# Nanobody swaps against a Streptomyces SUKH-4 immunity protein

The target was the SUKH-4 immunity protein of a Streptomyces toxin-antitoxin system.

Target sequence: MIATLTKPEQLARHGRLISTFTLVAGPEPDRREAGGLAVSVPPRLLTEEFGRGRVVRFEDVDFPSALTHTPTRRFLSETGLPEEHALFHLHMDEVLPTLTEAHSAEPSYALPPDADRLIILGHLEDANTLLLNGETGTLLTWTPTDPTPHPLPADVSTLAFTLWLLHRDTLCA

Starting nanobody, numbered sequentially along the chain: DVQLQASGGGSVQAGGSLRLSCVASQNISIFHYTGWYRQVPGSQRERVALIAGGYTYAAGSVEGRFTISRDNAKNSIYLQMNNLKPEDSAVYYCRAFGGTSYWGQGTQVTVSS

A model of the two together, with the target as the first chain:
Amino acid sequence: MIATLTKPEQLARHGRLISTFTLVAGPEPDRREAGGLAVSVPPRLLTEEFGRGRVVRFEDVDFPSALTHTPTRRFLSETGLPEEHALFHLHMDEVLPTLTEAHSAEPSYALPPDADRLIILGHLEDANTLLLNGETGTLLTWTPTDPTPHPLPADVSTLAFTLWLLHRDTLCA
Amino acid sequence: DVQLQASGGGSVQAGGSLRLSCVASQNISIFHYTGWYRQVPGSQRERVALIAGGYTYAAGSVEGRFTISRDNAKNSIYLQMNNLKPEDSAVYYCRAFGGTSYWGQGTQVTVSS
């Protein structure tokens, strides 16, 4: 890893995770070689870096009916996601709830029109929620005070690889 | 390899209570999620209650009636089931996951009218 002279405010301002997604995903990923997702992530890559008990893998019983995107379901069951990272943690209250399900008791929130298809994956350090579109497999950011989710050039494979990359960078630093 | 042993099922009249227990062969706190699921023949297994970290979840159909808890000293997860209804009749399975998923063998709960 080549050390870079990056100003501290640039690192803190961009949310390093999201800024890195565009570098990892590339302009035109070959999804055929990555099983229908942007990046090929061998399961051992995550378990060797984070520990076997720290990479959560899901089963059919965990998936909401809104999660129909087969490559994403396969990734979450075969590869999984790290439960905790400095920049991201999995949603703790429920397993893969839709926005509608998670906020049904909170009527003061303005939910987006497709909230019943947007799945809460986890949370970022800046209080943003990381959502998963259950039909397309794309990730979005969202907050309760901004009703319009913001799409990212990323899917669960992009997230997993980026967390791996940044975790290694932290350890090497 | 982790083994989970579920117990406490049985027959009870509607309105009654049961307490399910699940004992793990290893420290259960190393798993991100631990919980209880149930399955009626011909249906898919469904999540009933879950503990993750300091958070608990209960399905809407059992909310207020079922309470999940964990006793770290006994390496055990419990499901207290109150005000049981005939529709609660099922095989109940405990589960621990956060890498490989481990399931208990199940314990039958039968609620009569």

All structures were modelled, and the effects on binding were predicted from them rather than measured.

## Trial 1: G98Y

Binder G98, in CDR3, lightly brushed the target stretch from R52 to V56. Computationally, the binder carrying G98Y bound far less favorably than the starting design. Tyrosine could not be placed reliably, possibly because the loop had little room for a ring.

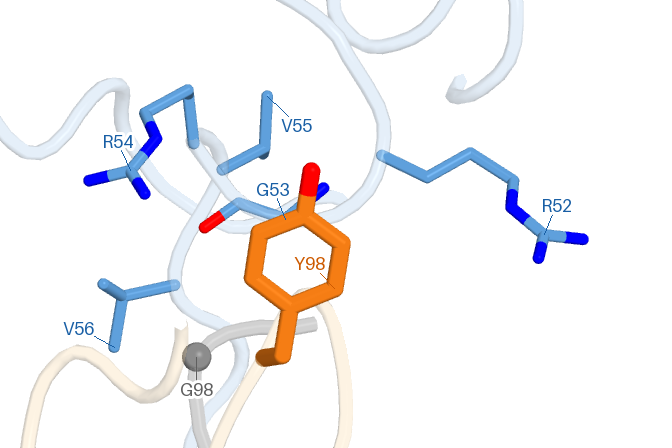
G98Y laid onto the earlier pose, with the old residue gray, the new one orange and target R52 to V56 blue. Here and below, any dashes link polar atoms that lie close in one sampled model; the description keeps to bonds found in a majority of the models.

## Trial 2: Y55N

Binder Y55, in CDR2, rested against target M92 and D93. The predicted grip of the Y55N variant tightened, making it the best design so far. Asparagine only grazed D93. Binder W103 gained packing against target E59, while binder H32 and F97 lost packing against target E83 and V56, respectively. These contacts did not readily explain the gain.

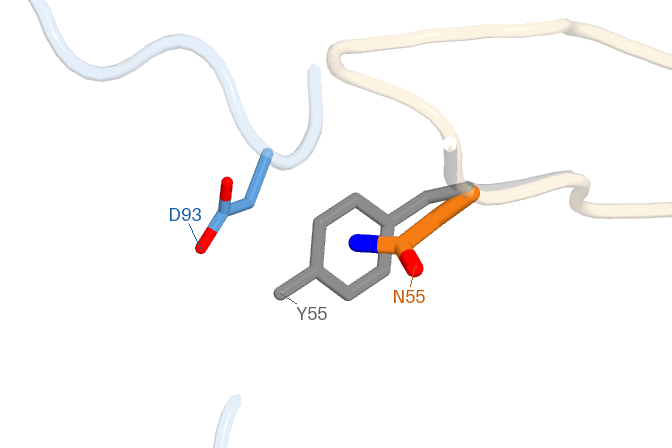
Y55N beside target D93, with the old binder laid onto the new pose.

## Trial 3: I30R

Binder I30, in CDR1, had no lasting contact with the target. The I30R variant was predicted to bind about as well as the best design so far and was not kept. Arginine found no steady partner either, suggesting a position outside the interface, although binder F97 now met target V95.

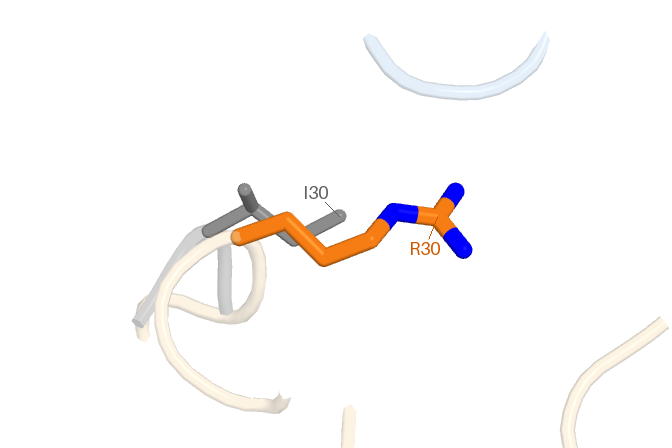
I30R, with no target residue near enough to draw.

## Trial 4: F97Y

Binder F97, in CDR3, lay against target D62. In the model, F97Y bound far less favorably than the best design so far. Tyrosine instead met target V56 and hydrogen-bonded to the target R57 backbone, while binder W103 lost its packing against target E59. The added hydroxyl may have drawn the ring out of a better position.

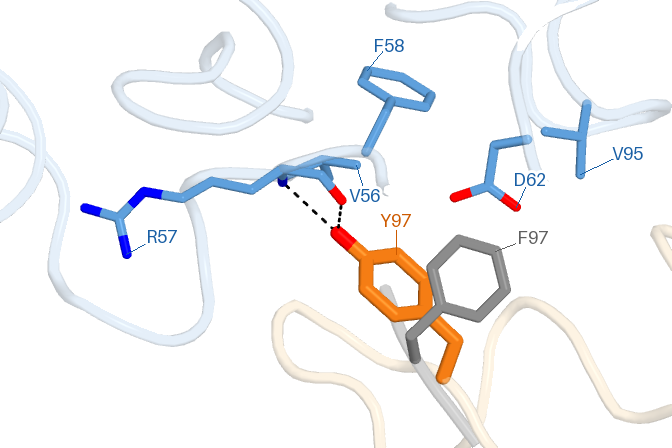
F97Y among target V56, R57, F58, D62 and V95.

## Trial 5: R95A

Binder R95, in CDR3, formed salt bridges with target E59 and D62. With R95A, the predicted grip loosened sharply. No dependable binding arrangement emerged. Alanine has neither the charge nor the reach to pair with those carboxylates, so the swap probably removed a central anchor.

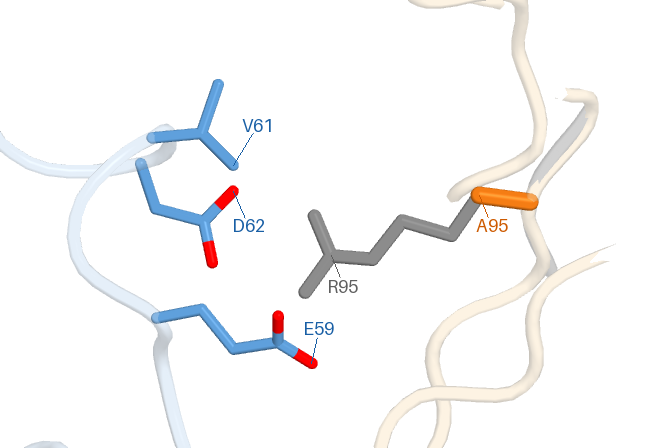
R95A laid onto the earlier pose, near target E59, V61 and D62.

## Trial 6: G98F

Binder G98 now skimmed target G53, V56 and E83. The G98F variant was predicted to bind much worse than the best design so far. The ring rested on target G53, and binder H32 regained packing against target E83. However, binder F97 shifted from target D62 to V56 and R57, and target E59 lost its salt bridge with binder R95 and its packing with binder W103. The bulk apparently displaced CDR3 from the acidic patch.

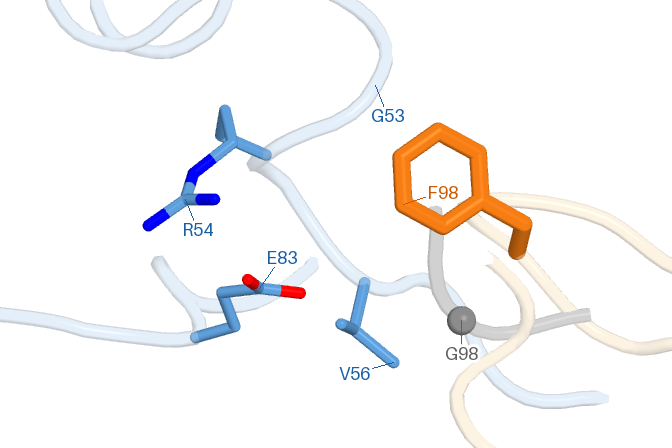
G98F with target G53, R54, V56 and E83.

## Trial 7: F97E

This swap replaced the binder's CDR3 ring lying against target D62 with glutamate. Computationally, F97E bound far less favorably than the best design so far. Its placement was uncertain, but losing aromatic packing and bringing a negative charge near D62 were both plausible costs.

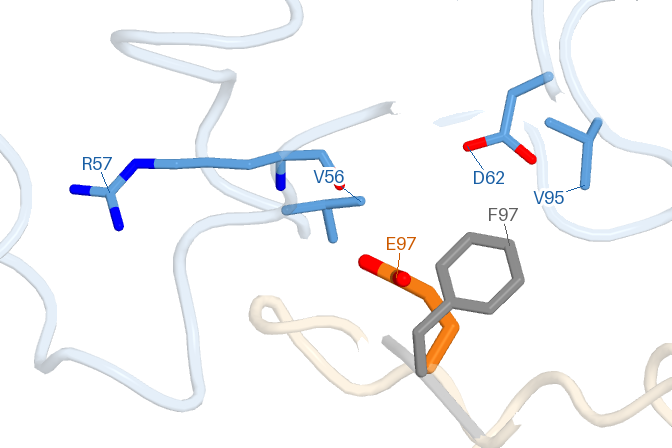
F97E laid onto the earlier pose, near target V56, R57, D62 and V95.

## Trial 8: Y57H

Binder Y57, in CDR2, hydrogen-bonded to the target D93 backbone and leaned on D93 and E94. The modelled grip tightened with Y57H, which joined Y55N in the best design so far. Histidine kept the backbone bond and E94 packing and added a hydrogen bond to E94, while binder framework residue R47 gained a salt bridge to the same glutamate. The smaller polar ring seemed to suit this acidic loop.

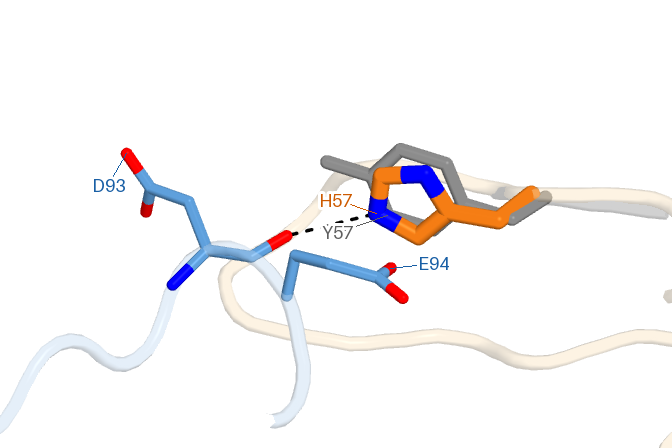
Y57H beside target D93 and E94.

## Trial 9: Y33R

Binder Y33, in CDR1, hydrogen-bonded to the target H91 backbone and sat against target M92 and V95. The Y33R variant was predicted to bind worse than the best design so far. Arginine retained those contacts and binder F97 gained one with V95, so the contacts alone did not explain the loss. A charged group may have suited these nonpolar neighbors less than a ring did.

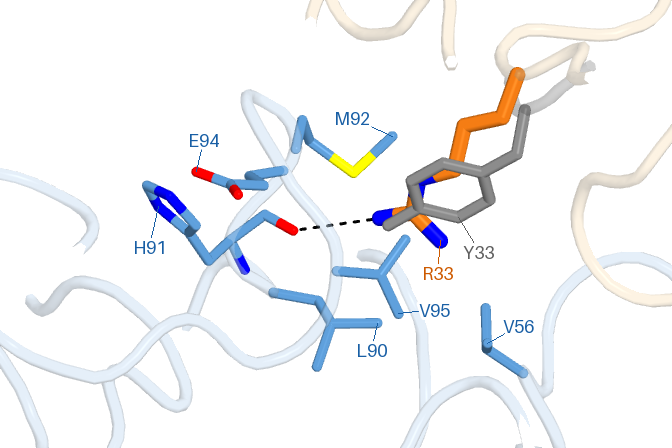
Y33R with target V56, L90, H91, M92, E94 and V95.

## Trial 10: N55Y

This swap restored tyrosine at binder position 55, where asparagine grazed target D93. In the model, N55Y bound less favorably than the best design so far. Tyrosine pressed against D93, but target M92 lost its packing with binder Y33 and its backbone hydrogen bond with binder G53. The ring may have hindered neighboring residues from settling, consistent with the outcome of trial 2.

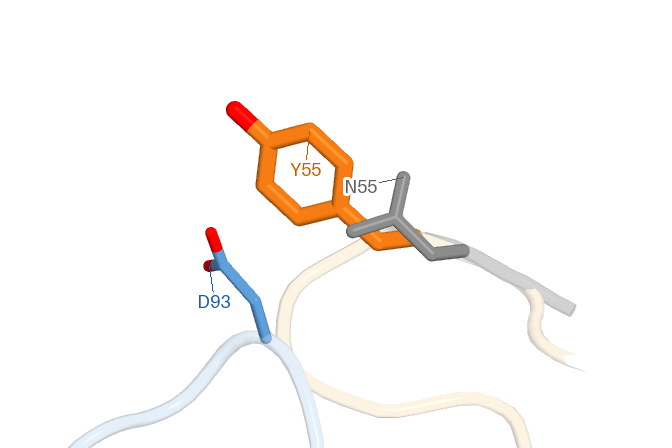
N55Y next to target D93.

## Trial 11: G98Y

G98Y was tried again, now on Y55N+Y57H, where binder G98 brushed target G53, V55, V56 and E83. The predicted grip loosened greatly. Tyrosine touched target G53 and hydrogen-bonded to target R54, and binder F97 gained packing against target V56 and R57. Lost were binder Y33's bond to target H91 and the salt bridges from binder R47 and R95 to target E94 and E59. A ring here seemed to unsettle the wider interface.

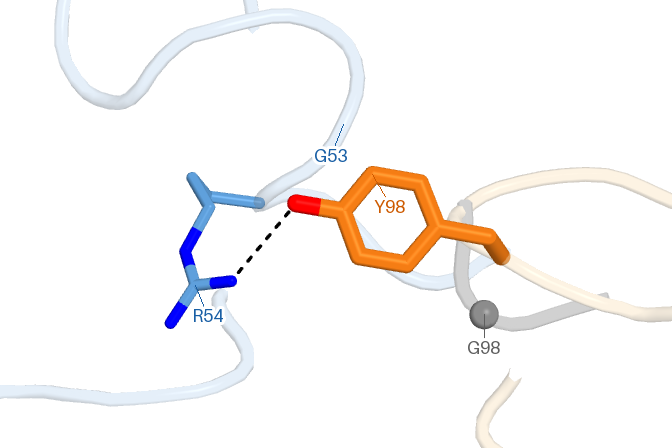
G98Y beside target G53 and R54.

## Trial 12: G53S

Binder G53, in CDR2, shared a backbone-to-backbone hydrogen bond with target M92. The G53S variant was expected to bind about as well as the best design so far, and glycine stayed. Serine also bonded to the M92 backbone and lay against that residue, apparently an even exchange.

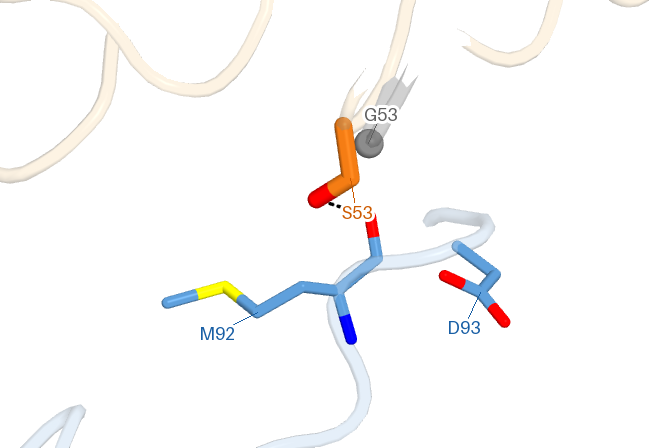
Binder G53S near target M92 and D93.

## Trial 13: S101H

Binder S101, in CDR3, hydrogen-bonded to target E59. Computationally, S101H bound comparably to the best design so far and was not kept. Histidine rested against target F58 and E59 and bonded to the target R57 backbone, and the backbones of binder G98 and G99 also bonded to R57. Losing binder Y33's bond to target H91 and binder W103's packing against E59 may have offset these gains.

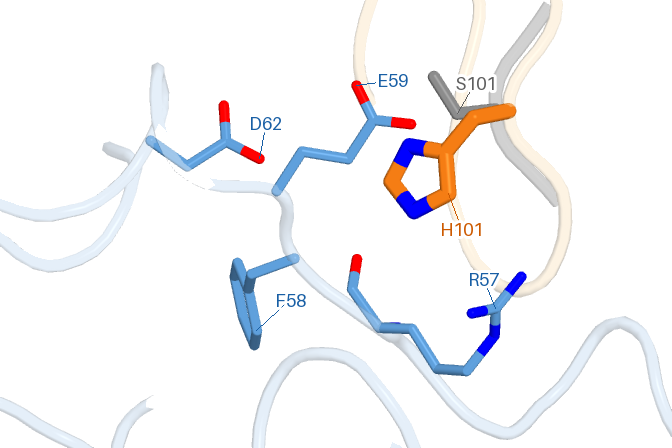
S101H with target R57, F58, E59 and D62.

## Trial 14: H57K

Binder H57 hydrogen-bonded to the target D93 backbone and to target E94, which it also lay against. With H57K, the modelled grip loosened. Lysine kept only the E94 packing. Binder R47 lost its salt bridge to E94, and target M92 lost its contacts with binder Y33 and G53. Histidine's hydrogen-bonding geometry probably mattered more here than positive charge.

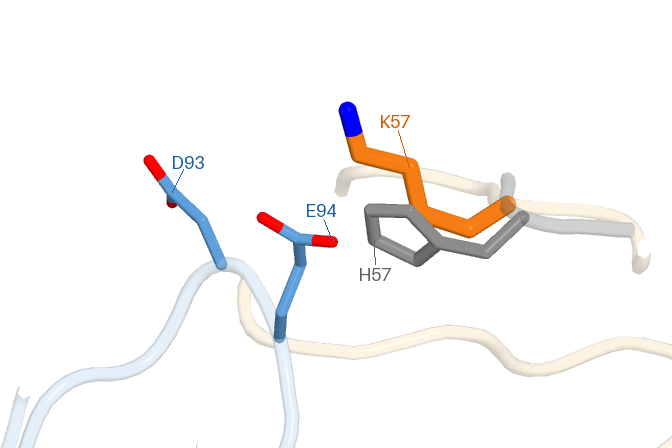
H57K beside target D93 and E94.

## Trial 15: N55K

Binder N55, in CDR2, made only glancing contact with target D93. The N55K variant was predicted to bind about as well as the best design so far, so asparagine stayed. Lysine formed a salt bridge with D93, perhaps just repaying the cost of shedding water and ordering a flexible side chain.

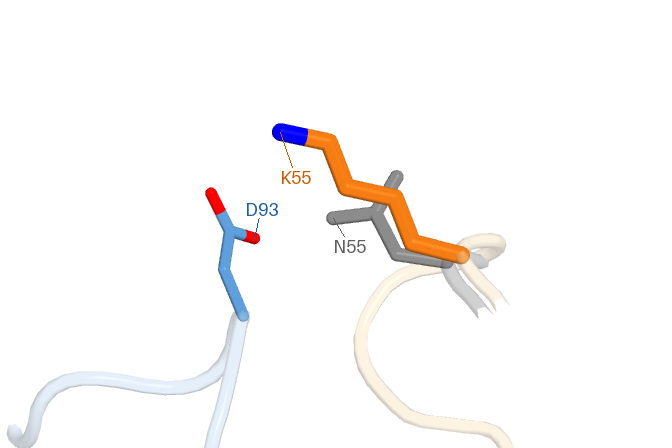
N55K next to target D93.

## Trial 16: A52R

Binder A52, in CDR2, sat against target D93. In the model, A52R bound far less favorably than the best design so far. Arginine reached target E83 to form a salt bridge and lay against target M92. Meanwhile, binder R47 lost its bridge to target E94, and binder G53 and H57 lost their bonds to the target backbone. The long side chain probably pried CDR2 out of place.

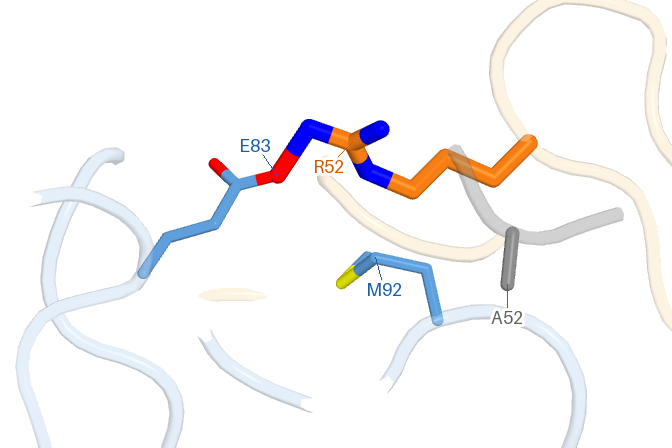
A52R with target E83 and M92, the old binder laid onto the new pose.

## Trial 17: G99D

Binder G99, in CDR3, lightly touched target R52, G53, V55, V56 and R57. The predicted grip of the G99D variant tightened, and the swap was kept. Aspartate hydrogen-bonded to the target G53 backbone and rested against V55, while its own backbone bonded to V55 and R57. Binder G98 gained a backbone bond to R57, and binder Y33 gained packing against target V56. Firmer pairing along this loop seemed to outweigh the lost bonds from binder Y33 and G53 to target H91 and M92.

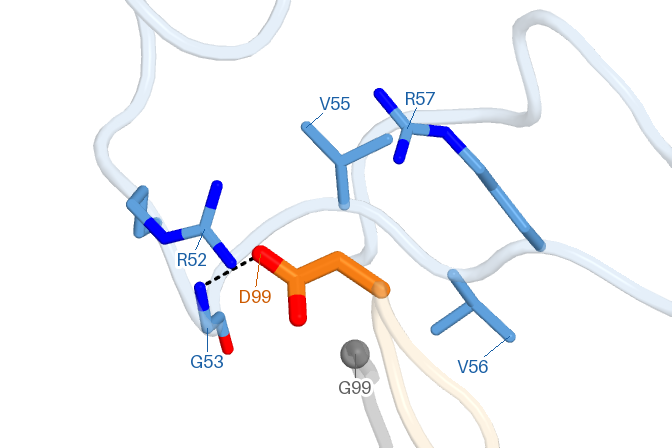
G99D among target R52, G53, V55, V56 and R57.

## The final design and what the target wants

The best design overall carried Y55N+Y57H+G99D. It was predicted to bind far better than the start, with a confidently modelled interface.

Final sequence: DVQLQASGGGSVQAGGSLRLSCVASQNISIFHYTGWYRQVPGSQRERVALIAGGNTHAAGSVEGRFTISRDNAKNSIYLQMNNLKPEDSAVYYCRAFGDTSYWGQGTQVTVSS

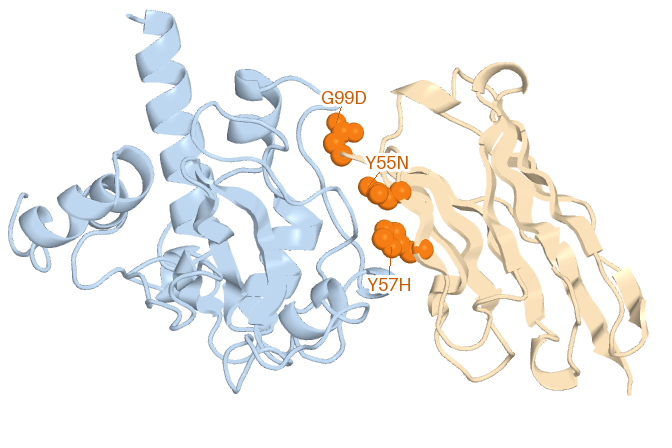
The final complex, with the target pale blue, the binder pale orange and the Y55N+Y57H+G99D side chains as orange spheres.

The predictions favored a binder anchored on target E59 and D62 by arginine at 95, with phenylalanine at 97 rather than tyrosine or glutamate. Binder S101, for which histidine was tolerated, and the untested framework rings Y37 and W103 completed this patch around target E59 and V61. Along the target loop from G53 to R57, the preference was for glycine at binder position 98 and aspartate at 99, both bonding to the target backbone.

Facing target M92 to V95, the predictions favored tyrosine at binder position 33, small residues at 52 and 53, asparagine or lysine over tyrosine at 55, and histidine at 57, with binder R47 bridging to target E94. They argued against rings at 98, removing R95, and long positive side chains at 33, 52 or 57. Although the site was acidic, adding positive charge never improved predicted binding.